Designing a nanobody against a Brevundimonas ChaN domain protein

The surface this nanobody covers is made mostly of loops, flanked by parts of helices and strands, and it offers both nonpolar side chains and exposed backbone. It belongs to the target, a haem-binding uptake Tiki superfamily ChaN domain-containing protein from Brevundimonas.

Target sequence: MFGSLLALALAQTVCAAPPGVSDLLDRNPRIVVVGETHGTAETPAAFARIVCEAAARGPVTVALELPQPMQPQLDAFLAADSETEARAALDGTWFMNPRIDDGRTSRAMLDMMQVVRRLRVERRDVAIVAFQPGSQRPREFPQSYYELDMGYLLSRAAIDRPQARVFALVGNIHAGKKENANFPGLGLPAAAHLPADETVTLYVAQQGGDAWNCTSDCGVHPVPARYDAEARGLVLGGYGDGAYDGVLALGPSTASPPVTRQATD

Starting nanobody: QVQLVESGGGLVQPGGSLRLSCAASRSISSISVVGWYRQAPGKERESVASHMEGTPAYYADSVKGRFTISRDNAKNTVYLQMNSLKPEDTAVYYCTTGNMNLLELSWGQGTQVTVSS

Predicted starting complex, target first:
Amino acid sequence: MFGSLLALALAQTVCAAPPGVSDLLDRNPRIVVVGETHGTAETPAAFARIVCEAAARGPVTVALELPQPMQPQLDAFLAADSETEARAALDGTWFMNPRIDDGRTSRAMLDMMQVVRRLRVERRDVAIVAFQPGSQRPREFPQSYYELDMGYLLSRAAIDRPQARVFALVGNIHAGKKENANFPGLGLPAAAHLPADETVTLYVAQQGGDAWNCTSDCGVHPVPARYDAEARGLVLGGYGDGAYDGVLALGPSTASPPVTRQATD
Amino acid sequence: QVQLVESGGGLVQPGGSLRLSCAASRSISSISVVGWYRQAPGKERESVASHMEGTPAYYADSVKGRFTISRDNAKNTVYLQMNSLKPEDTAVYYCTTGNMNLLELSWGQGTQVTVSS
Repeated sequence: MFGSLLALALAQTVCAAPPGVSDLLDRNPRIVVVGETHGTAETPAAFARIVCEAAARGPVTVALELPQPMQPQLDAFLAADSETEARAALDGTWFMNPRIDDGRTSRAMLDMMQVVRRLRVERRDVAIVAFQPGSQRPREFPQSYYELDMGYLLSRAAIDRPQARVFALVGNIHAGKKENANFPGLGLPAAAHLPADETVTLYVAQQGGDAWNCTSDCGVHPVPARYDAEARGLVLGGYGDGAYDGVLALGPSTASPPVTRQATD
Repeated sequence: QVQLVESGGGLVQPGGSLRLSCAASRSISSISVVGWYRQAPGKERESVASHMEGTPAYYADSVKGRFTISRDNAKNTVYLQMNSLKPEDTAVYYCTTGNMNLLELSWGQGTQVTVSS
């Protein structure tokens, strides 16, 4: 009668990172920055699986594009023993504000965070840090200074737990290593302030489908098909005129609305 | 797709001023990057000015101190005040709004500015 051992084995978090990710993890980069189009279901899910495989290899710090003042609630979320208790730790935070609907507070983001929490429950060495600079800034704060502060906070995440590898999920504009000609005045993106020889930046390919964002209004909007729609997995090598170190192809995307809304709203 | 319609171009003498306007068909959110580009005949399109709310505006070196970008979100309108105009400023001027999440811009049809004595 050993059904209990089989049930425990079946309850373990299943890791299945996209093809090509294991080769990246074998190189053991200190910092991996995943640049997303906000508001999709596929990217947070794939990110969770990448973190899951990384955590099997050693300590991991998950860095999320969430405001620094949320850090105590993220710590409480990670420390919770149940999904319900963890979810309650976010009550009243920026994450649960229905006015925040730029794709960073999605159901898929919450699900990814729950995967990280389950890894901690399974005794993997994981942490979550918020690296979006706080809301306390002067009027007309330069975007280039915001990018520098974000890069500093990512560097702090690596320094604070030097045995851990940092996996960051952030808007694709911040993950680039070069200025973007379409957005002059941005300056160097956050990831460009990190040590280049210790940092791998990934562009999540735009392969069509949908995302939740505020292009003209807030809701479901199409994602351009700028990359081979049949491509899947991670391909290392310069992308965007060397702005990124690789491309992560997850297929056409599905919109993931904020946790405070339904998918069809 | 937001539609952008520029106005306010025309012929002006060197040293003169013009104010370009750009009406957007939909709300311009506070996180949108608005901008102006220009293209002279036979030249590549170049950035002139851009702005994201809460940050200082960006200006190309060739126009800094002479041009001012602004926006009125309540009217869904972007402006470019152009002072001390030079013949080198002659171009078609395009209004833009950008979605940083998609790394792309929406473009207007353009308005001609001609600086000639």

All structures and binding changes here are computed predictions, not experimental observations. Numbering runs sequentially along each chain, without an antibody scheme, and CDR1 to CDR3 are the binder's variable loops. Each variant is made from the running best, initially the starting nanobody.

1. The binder's Tyr58, in CDR2, rests against target Pro184 and Gly185. How does the Y58A variant stack up against the running best on binding? Prediction: Behind it. The model cannot place this variant reliably, so its contacts are unknown. Alanine is probably too short to reach the loop that the tyrosine covers.

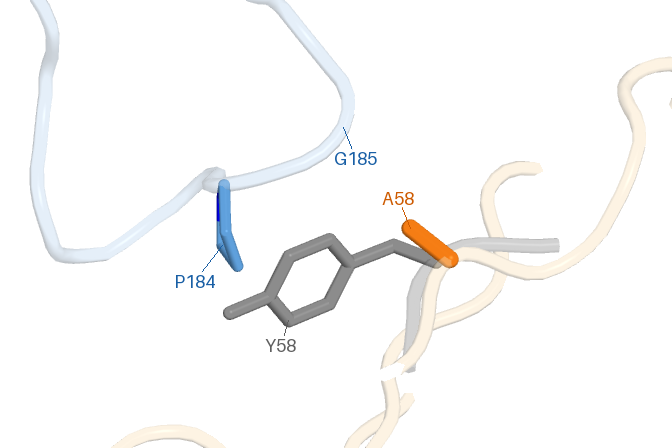
Y58A beside target Pro184 and Gly185, with the old side chain gray, the new one orange and target residues blue. Throughout, dashed lines are the polar contacts of just the one model drawn; only those that persist from model to model count as bonds in the text.

2. In CDR3, Leu102 lies against target Pro224, and its backbone hydrogen-bonds to target Gln206 and Arg226. What happens to binding when the binder carries L102I? Prediction: Binding probably stays level. Isoleucine keeps the Pro224 and Arg226 contacts but not the Gln206 bond, while binder Ser50 and Met52 settle against target Pro184 and Gly185, respectively. One nonpolar side chain seems to serve about as well as the other, and leucine stays.

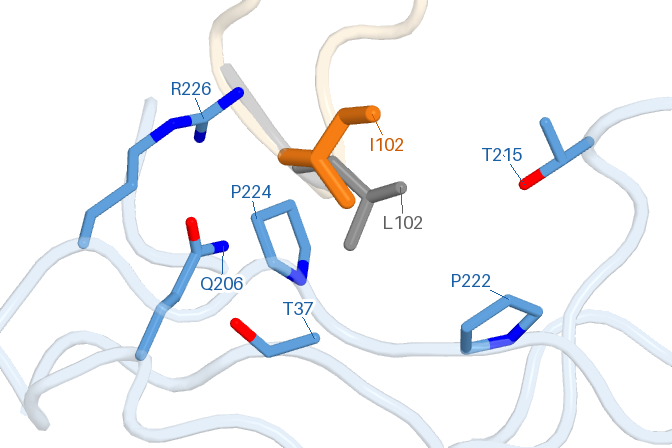
L102I with target Gln206, Pro224 and Arg226.

3. Ser27, in CDR1, only grazes target Ser216. Compared with the running best, does the S27E version have improved binding? Prediction: No, modelled binding declines. No dependable structure emerges, and so faint an original contact does not explain the loss.

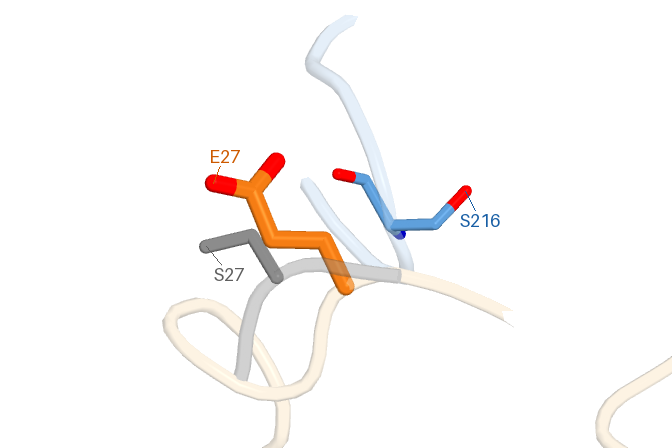
S27E near target Ser216.

4. Binder Tyr58 covers target Pro184 and Gly185, while Gly98 in CDR3 just brushes target Phe183. What's the likely effect of Y58I with G98S? Prediction: Likely a loss in binding. The bound arrangement is uncertain. Branched isoleucine may fit the loop poorly, or serine may crowd a spot that suits glycine, but the two effects cannot be separated.

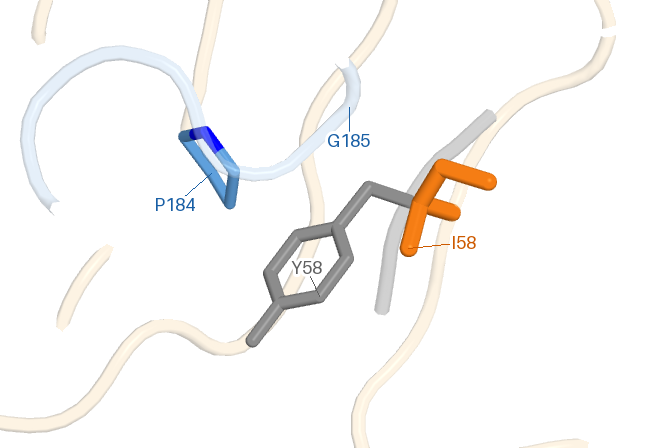
Y58I beside target Pro184 and Gly185.

5. Gly54 in CDR2 makes backbone-to-backbone hydrogen bonds with target Glu140 and Phe141, and Asn99 in CDR3 hydrogen-bonds to target Thr215. How do G54K and N99L together affect affinity? Prediction: Computed affinity decreases. There is no trustworthy geometry to inspect. Leucine's side chain cannot hydrogen-bond, and lysine may resist a backbone shape open to glycine, so either could be responsible.

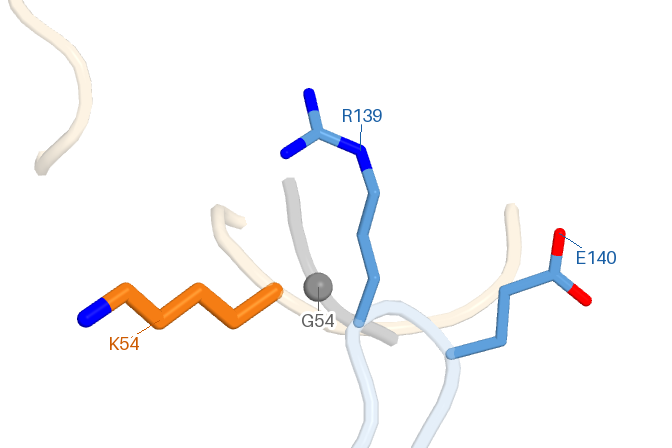
G54K near target Arg139 and Glu140.

6. Asn101 in CDR3 nestles against target Thr37 and His38, hydrogen-bonds to the His38 backbone, and bonds through its own backbone to target Asn172. How does the N101T variant stack up against the running best? Prediction: Behind it. Its contacts cannot be assigned with confidence. Threonine is also polar, but it branches early and may lack the reach to bond to His38.

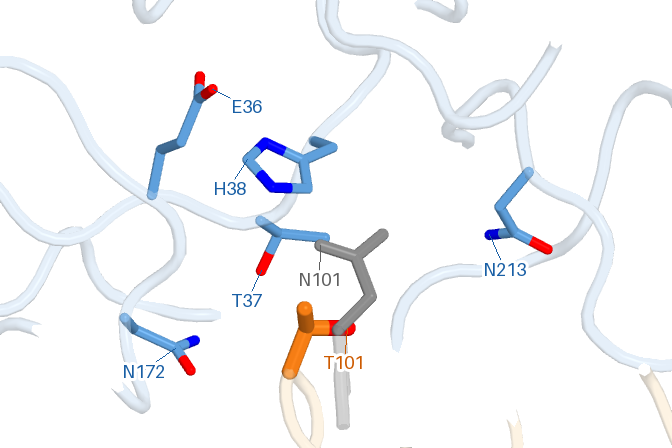
N101T with target Thr37, His38 and Asn172.

7. Binder Ser27 skims target Ser216, and binder Tyr58 lies over target Pro184 and Gly185. What happens to binding with S27N and Y58K together? Prediction: Binding probably stays level. Asn27 remains at the fringe, Lys58 hydrogen-bonds to the Pro184 backbone and lies along Gly185, and binder Ser50 gains contact with Pro184. Lysine's length and polar tip may let it stand in for tyrosine in a way alanine and isoleucine cannot. Neither replacement is kept.

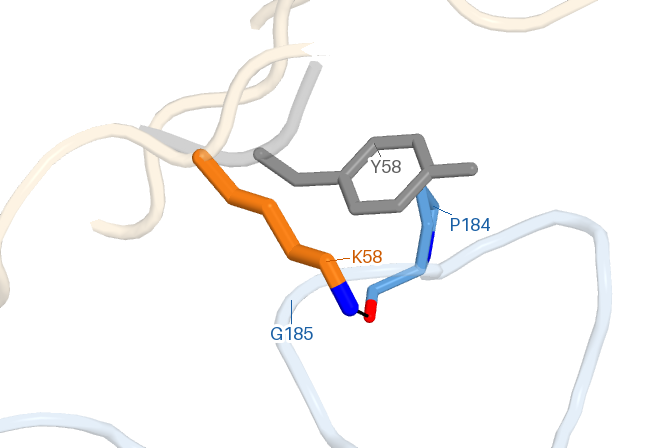
Y58K beside target Pro184 and Gly185.

8. Binder Leu102 touches target Pro224 and bonds through its backbone to target Gln206 and Arg226. What's the likely effect of L102F? Prediction: Likely no real change. Phenylalanine contacts target Thr37, Gln206, Val223 and Pro224 and keeps the Arg226 bond, while the Gln206 bond passes to the backbone of binder Asn101. The wider contact brings no evident benefit, suggesting that leucine already supplies enough bulk. Leucine stays.

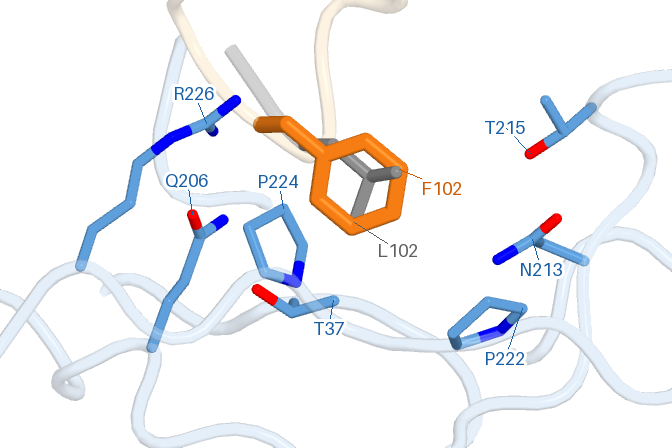
L102F among target Thr37, Gln206, Pro224 and Arg226.

9. Pro56 in CDR2 sits against target Glu140 and Pro142, and Leu105 in CDR3 against target Asn182. How do P56A and L105V together affect affinity? Prediction: Computed affinity increases greatly, and this variant becomes the running best. Ala56 still touches Pro142 and makes backbone-to-backbone hydrogen bonds with target Glu140 and Phe141. Val105 meets target Phe183 as well as Asn182. Unlike proline, alanine has a backbone NH to donate, which may help the chains pair, and compact valine may fit more snugly. Neither replacement is tried alone, so the credit cannot be divided.

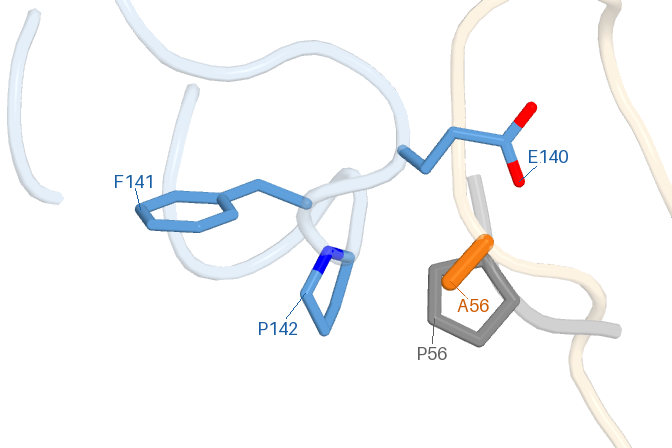
P56A alongside target Glu140, Phe141 and Pro142.

10. In the new running best, Ser29 of CDR1 hydrogen-bonds to the backbone of target Cys214. How does the S29A variant stack up on binding? Prediction: Roughly level. Alanine makes no lasting contact with the target, while binder Met52 comes up against target Gln143. The serine's bond seems either to be worth little or to be offset, and the replacement is not kept.

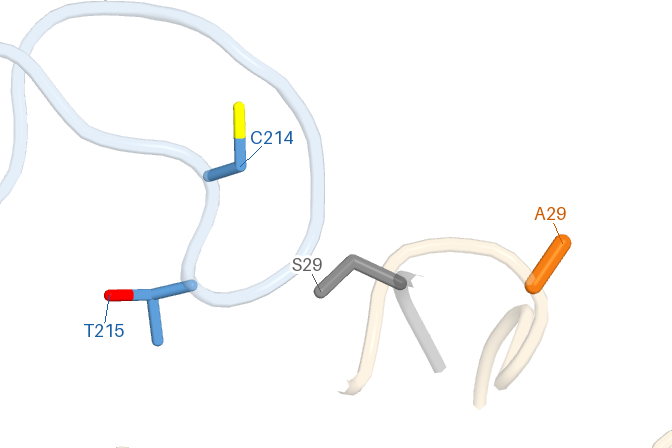
S29A near target Cys214 and Thr215.

11. Arg26 in CDR1 leans on target Ser216, and binder Asn101 holds its contacts with target Thr37, His38 and Asn172. What happens to binding when the binder carries R26T and N101S? Prediction: Binding probably deteriorates sharply. Thr26 hardly reaches Ser216, and Ser101 loses the hydrogen bonds, only skimming target Thr37, His38, Asn172 and Gln206. Too short a side chain at 101 would agree with the N101T result, although losing the arginine may also contribute.

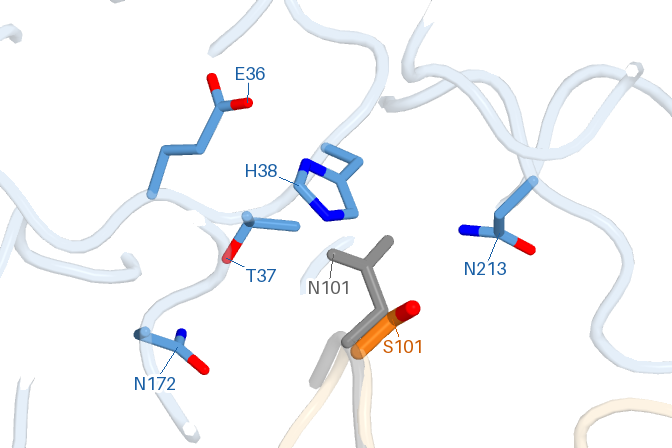
N101S with target Thr37, His38 and Asn172.

12. Met52 in CDR2 makes only glancing contact with target Gln143. Compared with the running best, does the M52F version have improved binding? Prediction: Yes, modelled binding improves, and M52F is carried forward. The ring presses against target Gln143, Phe183, Gly185 and Leu186, plausibly filling a partly nonpolar space that flexible methionine leaves open. Elsewhere, binder Ser30 takes over from Ser29 in bonding to the target's Cys214 backbone, and binder Tyr37 gains contact with target Pro184 as binder Tyr58 loses it.

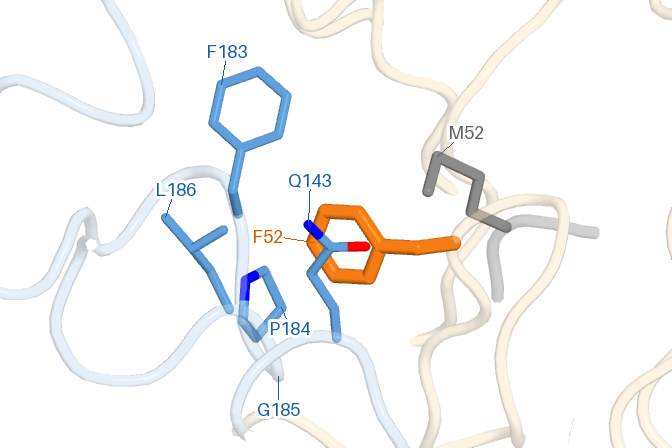
M52F among target Gln143, Phe183, Gly185 and Leu186.

13. Ser30 in CDR1 now touches target Cys214 and hydrogen-bonds to the target backbone at Cys214 and Thr215. What's the likely effect of S30R? Prediction: Likely a gain in binding, and this variant becomes the running best. Arginine gives up those bonds, forms a salt bridge with target Asp101 and lies against target Cys214 and Cys218. Binder Arg26 and Tyr58 also regain contact with target Ser216 and Pro184, respectively. The gain probably comes from a long side chain that covers the cysteines while carrying a positive charge to the aspartate.

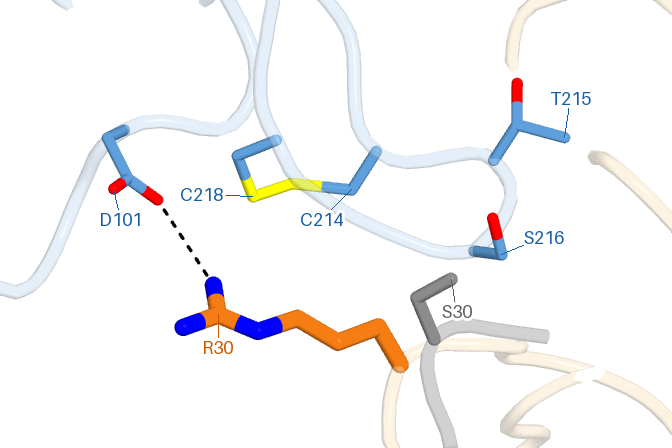
S30R with target Asp101, Cys214 and Cys218.

14. Thr55 in CDR2 rests on target Pro142 and Gln143, and binder Asn101 still engages target Thr37, His38 and Asn172. How do T55S and N101D together affect affinity? Prediction: No discernible effect on computed affinity. Ser55 keeps both contacts and adds a hydrogen bond to Gln143, the binder's new Asp101 reproduces the asparagine's contacts, and binder Leu102 picks up target Thr37. Both replacements appear to preserve the local fit, and neither is kept.

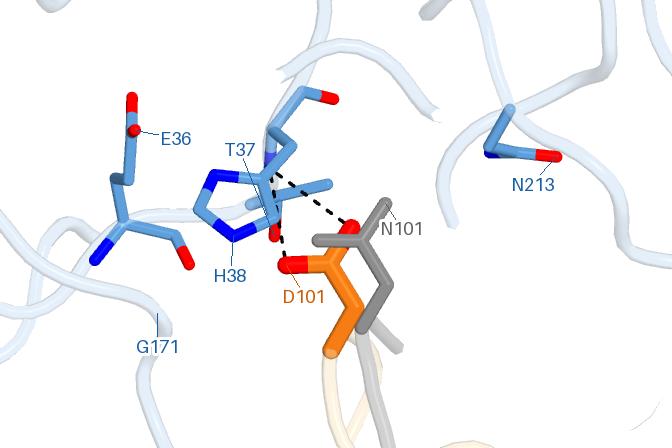
N101D, from the variant also carrying T55S, with target Glu36, Thr37, His38 and Gly171.

15. Binder Asn101 therefore remains against target Thr37 and His38, hydrogen-bonded to target His38 and Asn172. How does N101D alone stack up against the running best? Prediction: Roughly level. Aspartate again makes the same contacts. It closely matches asparagine in shape, unlike threonine or serine, so geometry seems to matter more here than charge. Asparagine stays.

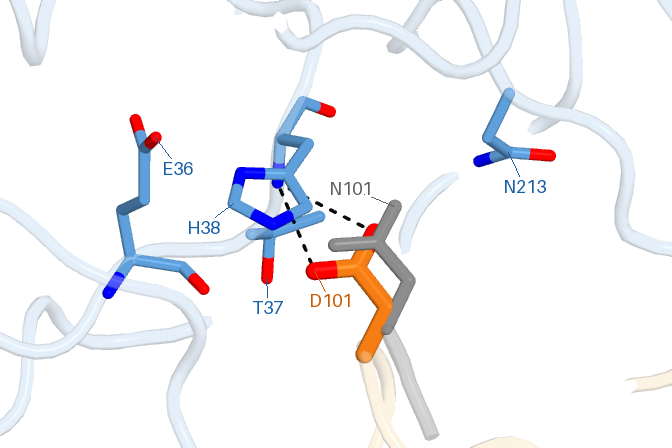
N101D alone, with target Glu36, Thr37, His38 and Asn213.

The overall best is variant 13, which carries S30R, M52F, P56A and L105V. It is predicted to bind far better than the starting nanobody, and its interface is modelled with confidence.

Final sequence: QVQLVESGGGLVQPGGSLRLSCAASRSISRISVVGWYRQAPGKERESVASHFEGTAAYYADSVKGRFTISRDNAKNTVYLQMNSLKPEDTAVYYCTTGNMNLLEVSWGQGTQVTVSS

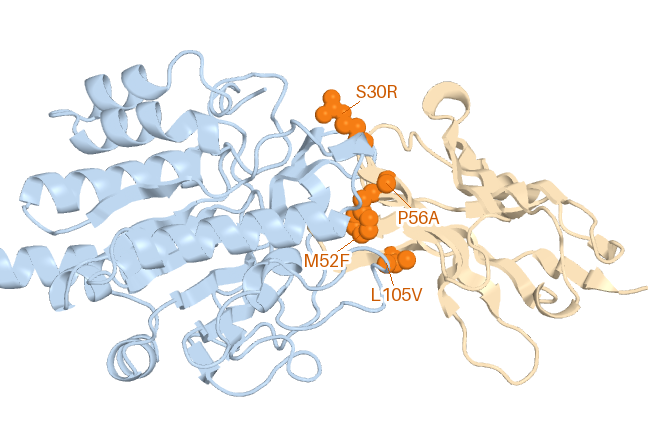
The whole final complex, with the target pale blue, the binder pale orange and the side chains that differ from the start as orange spheres.

The predictions favor a binder that covers the target's loop from Ala181 to Leu186. Aromatic Phe52 does this alongside binder Val33, Met100 and Tyr58, while binder Tyr37 and Ser50 hydrogen-bond to the loop's backbone. Binder position 58 seems to need reach, from tyrosine or perhaps lysine. Ala56 and Val105 are favored as a pair, the first joining the target's backbone at Phe141 and the second touching target Asn182 and Phe183.

They also favor a long, positive side chain at binder position 30, facing target Asp101, and asparagine or aspartate at binder position 101, facing target His38. Binder position 102 accepts leucine, isoleucine or phenylalanine about equally. Binder Glu104 forms a salt bridge with target Arg226, though no variant tests its value.

On the binder, the predictions argue against alanine at 58, glutamate at 27, and threonine or probably serine at 101. Y58I with G98S, and G54K with N99L, are also disfavored, with the blame unresolved within each pair.